Scientist: The target is a PAS/PAC sensor hybrid histidine kinase from Caballeronia.

Target sequence: MKKILFVDDSRDTADALRDIASELGHVGAVAYNGASAVDAAASETFDVIFLDLMLPDADGVTVCLEIRKGRSKSARIVALTGSNELIDKSQQCIDEWVLKPLYMDQLERLLS

Starting antibody Fv, numbered sequentially along each chain: VH: QVQLVQSGAEVKKPGASVKVSCKASGYKFTNQVTNWMRQAPGQGLEWMGWIIGFRQRTTYADKFQGRVTFTLDTSISTAYMELSRLRSDDTAVYYCARDGVLNGLLVIAYWGQGTLVTVSS VL: DVVMTQSPLSLPVTLGQPASISCRSSQSLLDGNGKNFLHWYLQKPGQSPQLLIYLASNRASGVPDRFSGSGSGTDFTLKISRVEAEDVGVYYCMQDFQTRATFGQGTKLEIK

Predicted starting complex, target first:
Amino acid sequence: MKKILFVDDSRDTADALRDIASELGHVGAVAYNGASAVDAAASETFDVIFLDLMLPDADGVTVCLEIRKGRSKSARIVALTGSNELIDKSQQCIDEWVLKPLYMDQLERLLS
Amino acid sequence: QVQLVQSGAEVKKPGASVKVSCKASGYKFTNQVTNWMRQAPGQGLEWMGWIIGFRQRTTYADKFQGRVTFTLDTSISTAYMELSRLRSDDTAVYYCARDGVLNGLLVIAYWGQGTLVTVSS
Amino acid sequence: DVVMTQSPLSLPVTLGQPASISCRSSQSLLDGNGKNFLHWYLQKPGQSPQLLIYLASNRASGVPDRFSGSGSGTDFTLKISRVEAEDVGVYYCMQDFQTRATFGQGTKLEIK
Repeated sequence: MKKILFVDDSRDTADALRDIASELGHVGAVAYNGASAVDAAASETFDVIFLDLMLPDADGVTVCLEIRKGRSKSARIVALTGSNELIDKSQQCIDEWVLKPLYMDQLERLLS
Repeated sequence: QVQLVQSGAEVKKPGASVKVSCKASGYKFTNQVTNWMRQAPGQGLEWMGWIIGFRQRTTYADKFQGRVTFTLDTSISTAYMELSRLRSDDTAVYYCARDGVLNGLLVIAYWGQGTLVTVSS
Repeated sequence: DVVMTQSPLSLPVTLGQPASISCRSSQSLLDGNGKNFLHWYLQKPGQSPQLLIYLASNRASGVPDRFSGSGSGTDFTLKISRVEAEDVGVYYCMQDFQTRATFGQGTKLEIK
């Protein structure tokens, strides 16, 4: 059982992923912007954070760095991106890069 | 290469305030986490807190809560520490420091040269 | 607050001999992923502190291999296999396990 934060400005997408994580036997939480993602990660310790890099209030790398300063600093951070061109494997803050949309089999693998 | 350059030494009277600046330069300075430490003469290092540029969130050590304010001006890559109601035991060298990303984690790695603040009557 | 206790506070050493500095924390610094949030810094005379060891045992860039760190949980050790003149200064351990950092008192290493 893992504690998971899903960060996506699409409420429907984030809520669906959280609900799937619950069906898989995990504890899911959601954040719909960078500010609430940082607040959630600071108030609880998450094992895995799925982080959309295109957030309305901040770029996702900045959010990632702030998360690394708080209670969830050791979380596995999986970046969600809309294109291969945005993938930057030199960004050490991010543990893994996944193209959107995040499919069920990828979610199961990343949570196993 | 990350460099942190702090403002010059200051002499203050008790009851005054001081504002120390810390300008970051280097290739990749989008990391906006700035820590502040101080070191009284002949004493050890003391952590004062940090500020993160995203919404300028702050954490202050309890000892300084209510007297210290951290701010950022991201347009010029400069952090500020303001300490108010100065006392003689606030005499110290004040350091800013930025985190490096090491094994995917943030670790305080890049230090400014220090700013001597002397509080005397 | 997490209290960090170093010993010894003063360490006179003969050139070429080994040195060992102990650091003990009042709480475990080991997270659920096996990371120890304990770091070592050296402040040479007249200089700013510099990072030596991060996460208990990893040498920072440019640090000679005569420096090594070990330990886990609450007890940590910095070792210098053969002390050189340039190693003179004050050594600090520091924890940042949660959001707040604390330093040990410092260990002043001198050549006798």

All structures and binding effects here are computed predictions, not measurements.

What does H:Arg55→Ile do in the heavy chain's CDR-H2?

Colleague: Predicted affinity is about the same. The arginine rests against target Ala35 and forms a salt bridge with target Asp39. Isoleucine keeps Ala35 and adds Val38, but that bridge goes, as does one from H:Arg57 to target Glu66. Nonpolar contact may offset the lost charge pairs. The parent sequence stays.

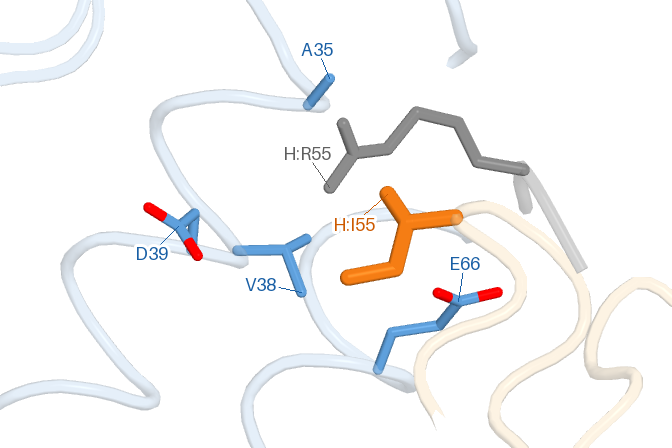
H:Arg55→Ile near target Ala35, Val38, Asp39 and Glu66, with the old side chain gray, the new one orange and target residues blue. Here and below, any dashes link polar atoms that lie close in one sampled model; the discussion ignores those that don't recur across predictions.

Scientist: What about H:Gly104→Ala with the light-chain substitution L:Phe37→Ile?

Colleague: Predicted affinity hardly moves, so neither is kept. Alanine preserves glycine's backbone hydrogen bond to target Arg68. Isoleucine gives up the phenylalanine's contact with target Lys73, while L:Asp31 settles against target Ser74.

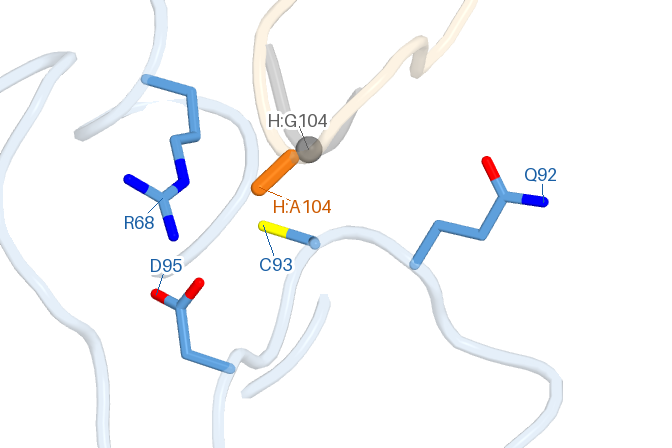
H:Gly104→Ala with target Arg68, Gln92, Cys93 and Asp95.

Scientist: And L:Asp31→Leu, in CDR-L1?

Colleague: Predicted affinity rises, and this mutant becomes the parent sequence. Aspartate hydrogen-bonds to target Ser74, whereas leucine lies against both Lys73 and Ser74. Lysine's long hydrocarbon stem plausibly suits a nonpolar neighbour. H:Leu105 also gains contact with target Arg68.

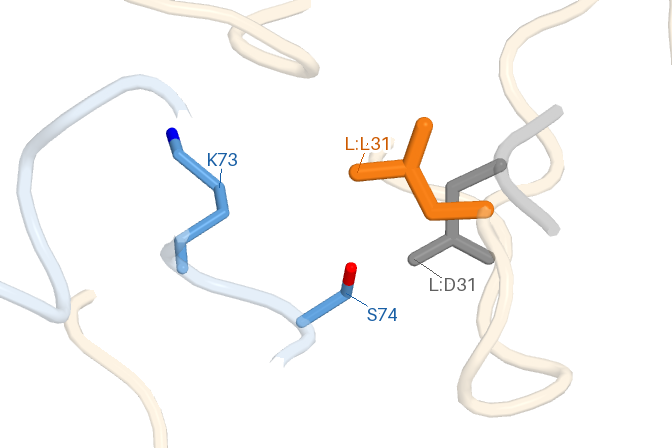
L:Asp31→Leu beside target Lys73 and Ser74.

Scientist: How does H:Phe54→Gly fare?

Colleague: It is predicted to diminish binding. This CDR-H2 ring covers target Gly34, Ala35, Val38, Ala58, Thr62 and Glu66, while glycine only grazes Thr62. Uncovering that largely nonpolar patch probably explains the loss, and phenylalanine stays.

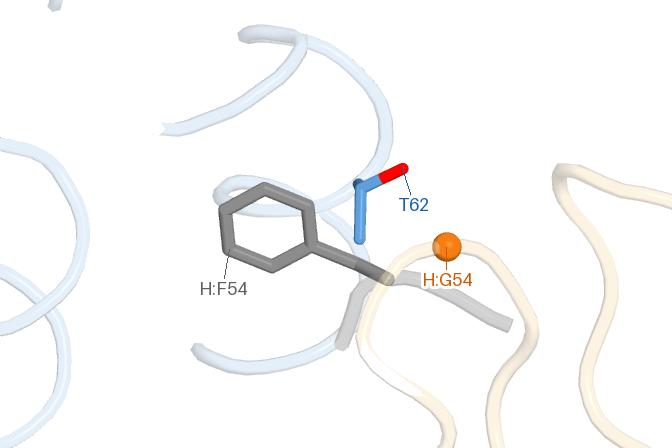
H:Phe54→Gly near target Thr62, with the old binder laid onto the new pose.

Scientist: What happens with H:Gly104→Thr and L:Phe37→Trp?

Colleague: Predicted affinity holds level. Threonine trades a backbone hydrogen bond to target Gln92 for one to Arg68, touches Cys93, Ile94 and Asp95, and hydrogen-bonds to Asp95. Tryptophan retains target Lys73 and adds a hydrogen bond to Ser74, but L:Leu31 loses Lys73. The extra contacts bring no evident gain, and the parent sequence stands.

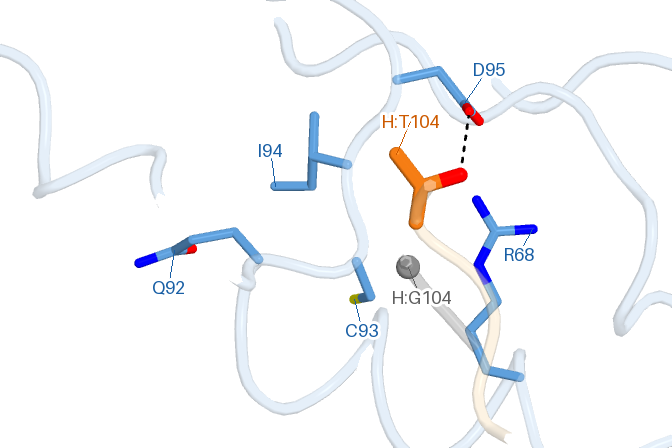
H:Gly104→Thr among target Arg68, Gln92, Cys93, Ile94 and Asp95.

Scientist: And H:Leu105→Gln, in CDR-H3?

Colleague: There is little change in predicted affinity. Leucine's contact with target Arg68 gives way to a hydrogen bond from glutamine to the Lys73 backbone. That looks like an even exchange, and the parent sequence is unchanged.

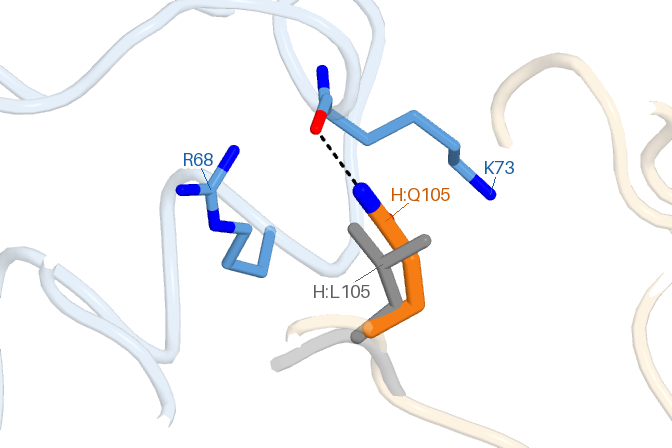
H:Leu105→Gln with target Arg68 and Lys73.

Scientist: What about H:Asp99→Leu together with L:Asn33→Tyr?

Colleague: Predicted affinity falls sharply, and both are dropped. In the parent sequence, the aspartate forms a salt bridge with target Lys69 and the asparagine touches target Ser74. The mutant cannot be placed reliably, so its contacts are unknown. Removing the lysine's charge partner is a plausible cause, but the bulky tyrosine could also contribute.

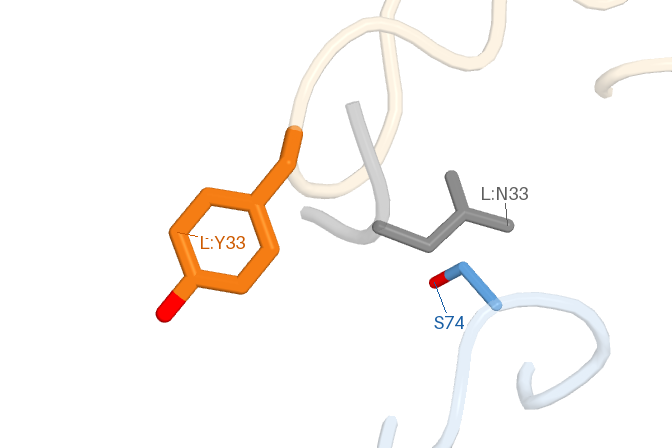
L:Asn33→Tyr near target Ser74, with the mutant laid onto the earlier design's pose.

Scientist: What does L:Phe37→Val do?

Colleague: Predicted affinity is lower, so phenylalanine remains. Valine has no stable contact to replace the ring's with target Lys73, and H:Asn35 loses its hydrogen bond to target Lys69. Isoleucine also lost Lys73, in a pair with no net cost, so that contact alone may not explain this. Valine's smaller size could matter.

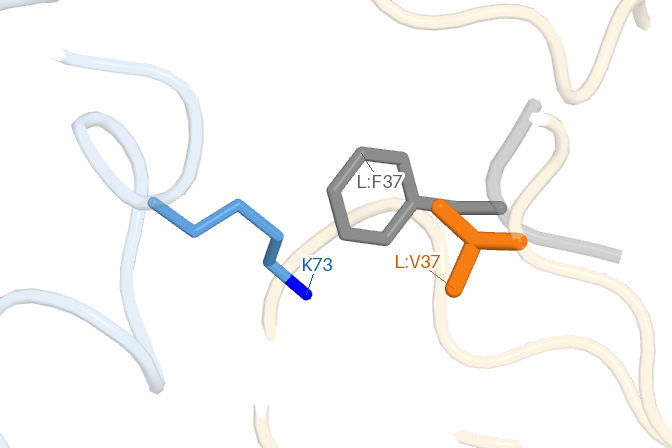
L:Phe37→Val beside target Lys73.

Scientist: And L:Phe37→Arg?

Colleague: This substitution is predicted to diminish binding greatly, and it is discarded. No dependable model of the complex emerges. A positive charge where the ring meets target Lys73 might repel that lysine.

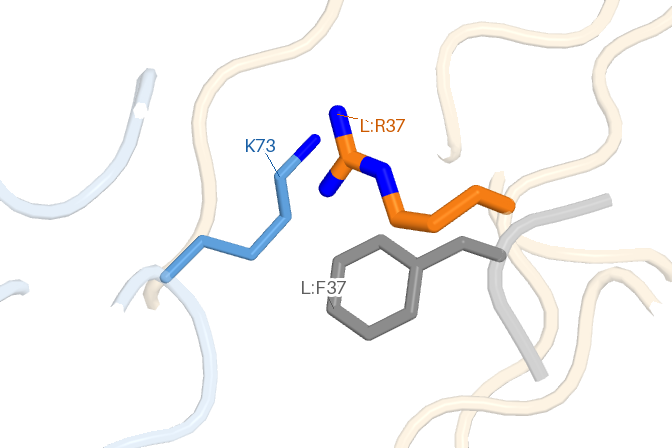
L:Phe37→Arg beside target Lys73.

Scientist: How about H:Phe54→Trp with L:Phe97→Lys?

Colleague: Predicted affinity is essentially unchanged, as is the parent sequence. Tryptophan covers phenylalanine's patch and extends to target Asp57 and Val63, while H:Arg57 loses its packing against Val38 and Glu66. In CDR-L3, lysine only brushes target Lys73, just as L:Phe97 does.

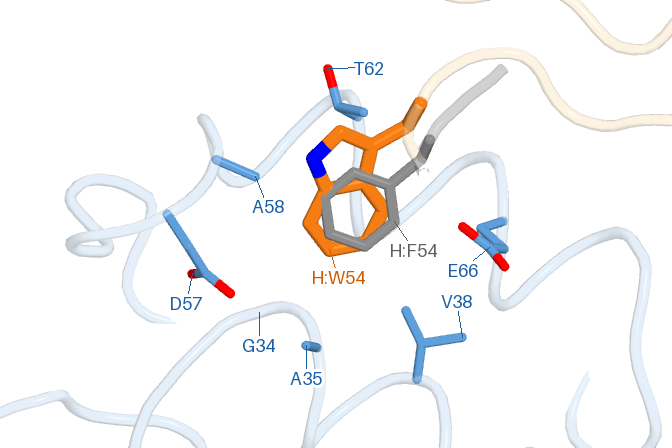
H:Phe54→Trp with target Gly34, Ala35, Val38, Asp57, Ala58, Thr62 and Glu66.

Scientist: What comes of L:Leu31→Tyr?

Colleague: Predicted affinity falls, so leucine stays. Tyrosine keeps target Lys73 and Ser74, reaches Thr45 and hydrogen-bonds to the Arg71 backbone. Across the interface, however, H:Phe54 loses target Gly34, Ala35 and Val38. Accommodating the larger side chain may shift the antibody off that patch.

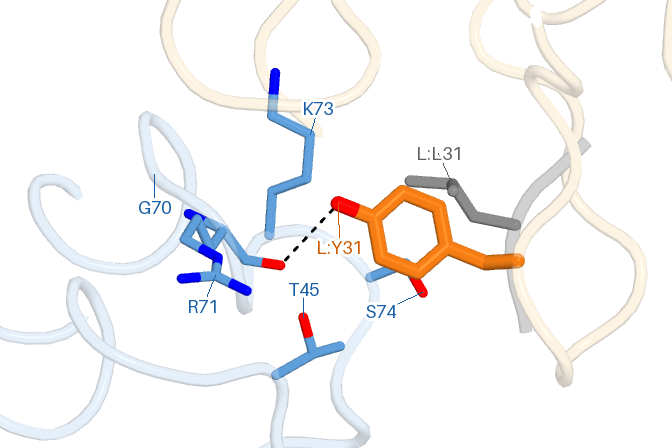
L:Leu31→Tyr among target Thr45, Gly70, Arg71, Lys73 and Ser74.

Scientist: And H:Arg57→Lys, in CDR-H2?

Colleague: The mutant has lower predicted affinity and is set aside. Arginine lies against target Val38 and Glu66 and forms a salt bridge with the latter. Lysine merely touches Glu66, and H:Phe54 loses that residue. Positive charge alone seems insufficient without arginine's reach and broad guanidinium group.

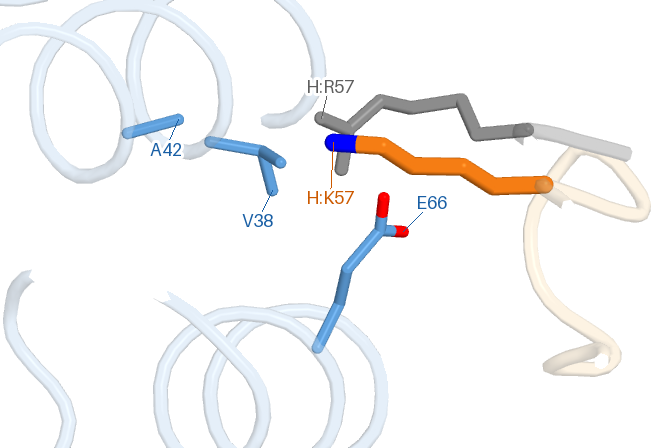
H:Arg57→Lys with target Val38, Ala42 and Glu66.

Scientist: What about H:Asn103→His plus H:Leu106→Tyr?

Colleague: Predicted affinity is far lower, and neither carries forward. In the parent sequence's CDR-H3, the asparagine just skims target Gln92, while the leucine nestles against Leu65, Arg68 and Lys69. The mutant's placement is too uncertain to read contacts from. Tyrosine may crowd the leucine's site, though its effect cannot be separated from histidine's.

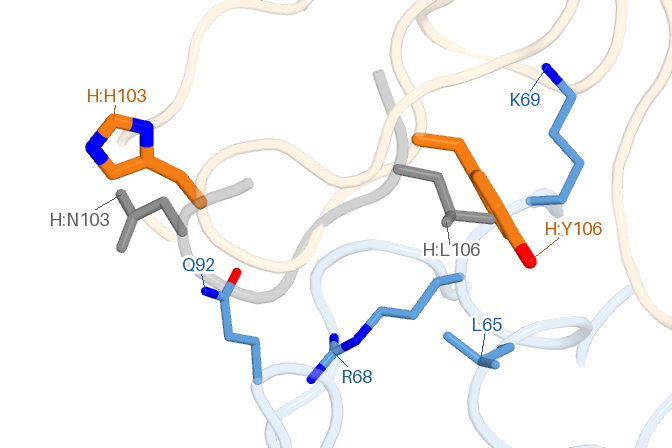
H:Leu106→Tyr and H:Asn103→His with target Leu65, Arg68, Lys69 and Gln92.

Scientist: What happens with H:Leu105→Gln and L:Phe97→Lys?

Colleague: The pair is predicted to boost binding, and this mutant becomes the parent sequence. Glutamine again exchanges contact with target Arg68 for a hydrogen bond to the Lys73 backbone, and L:Lys97, like the phenylalanine, scarcely reaches Lys73. Glutamine alone was neutral, so the lysine appears to help in this setting, although it brought no gain alongside H:Trp54. The contacts do not explain why.

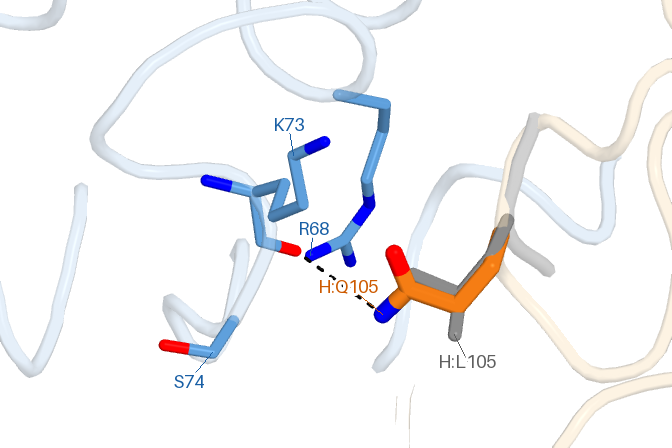
H:Leu105→Gln near target Arg68, Lys73 and Ser74.

Scientist: How do H:Gln32→Ser and H:Gly104→Pro fare?

Colleague: Together they lower predicted affinity and are not kept. In CDR-H1, glutamine has no lasting target contact and serine only grazes Leu65. Proline touches target Cys93 but loses glycine's backbone hydrogen bond to Arg68, and H:Phe54 slips off target Gly34 and Ala35. Proline's rigidity may reshape CDR-H3, but neither substitution is tested alone.

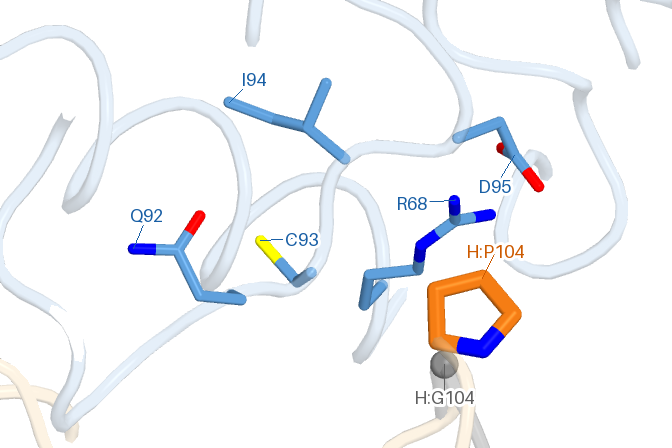
H:Gly104→Pro with target Arg68, Gln92, Cys93, Ile94 and Asp95.

Scientist: And H:Arg57→Thr?

Colleague: Predicted affinity falls, and arginine is retained. Threonine hydrogen-bonds to target Glu66 but lacks the salt bridge and the Val38 contact. As with lysine, H:Phe54 loses Glu66, suggesting that arginine also helps seat the nearby ring.

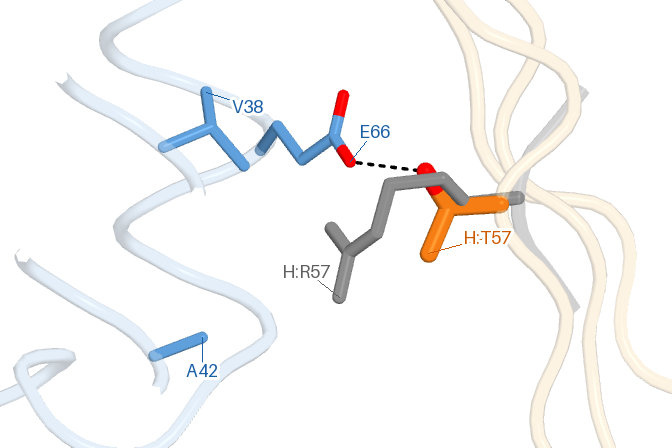
H:Arg57→Thr with target Val38, Ala42 and Glu66.

Scientist: Which design is best overall?

Colleague: The one carrying L:Asp31→Leu, H:Leu105→Gln and L:Phe97→Lys. Its predicted affinity is far higher than the starting antibody's, and its interface is modelled with confidence.

Final sequence: VH: QVQLVQSGAEVKKPGASVKVSCKASGYKFTNQVTNWMRQAPGQGLEWMGWIIGFRQRTTYADKFQGRVTFTLDTSISTAYMELSRLRSDDTAVYYCARDGVLNGQLVIAYWGQGTLVTVSS VL: DVVMTQSPLSLPVTLGQPASISCRSSQSLLLGNGKNFLHWYLQKPGQSPQLLIYLASNRASGVPDRFSGSGSGTDFTLKISRVEAEDVGVYYCMQDKQTRATFGQGTKLEIK

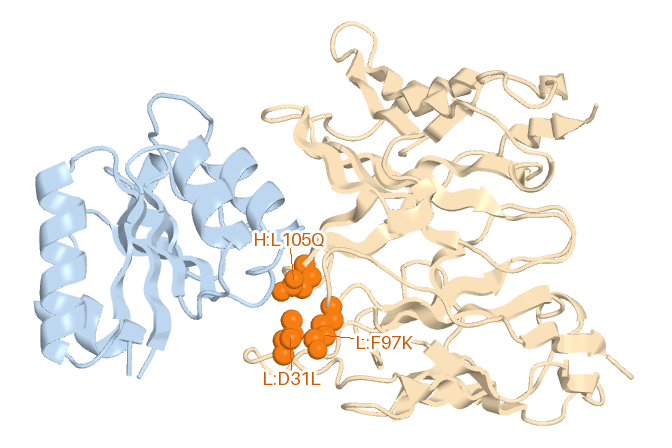
The whole final complex, with the target pale blue, the binder pale orange and the side chains that differ from the start as orange spheres.

Scientist: What does this target want from a binder?

Colleague: The predictions favor a large aromatic at H:54, covering the target patch around Gly34, Ala35, Ala58 and Thr62, and arginine at H:57, spanning Val38 and Glu66. Target Lys69 is surrounded by H:Val33, H:Asn35, H:Trp50, H:Asp99 and H:Leu106. The acid at H:99 and leucine at H:106 look worth preserving, though that evidence comes from paired substitutions.

Around target Lys73 and Ser74, they favor a medium aliphatic side chain at L:31 and a sizeable hydrophobic one at L:37, plus glutamine at H:105 combined with lysine at L:97. They disfavor removing the H:54 ring, shortening H:Arg57, tyrosine at L:31, valine or especially arginine at L:37, and possibly proline at H:104. Added local contacts do not reliably raise predicted affinity, particularly when packing elsewhere is lost.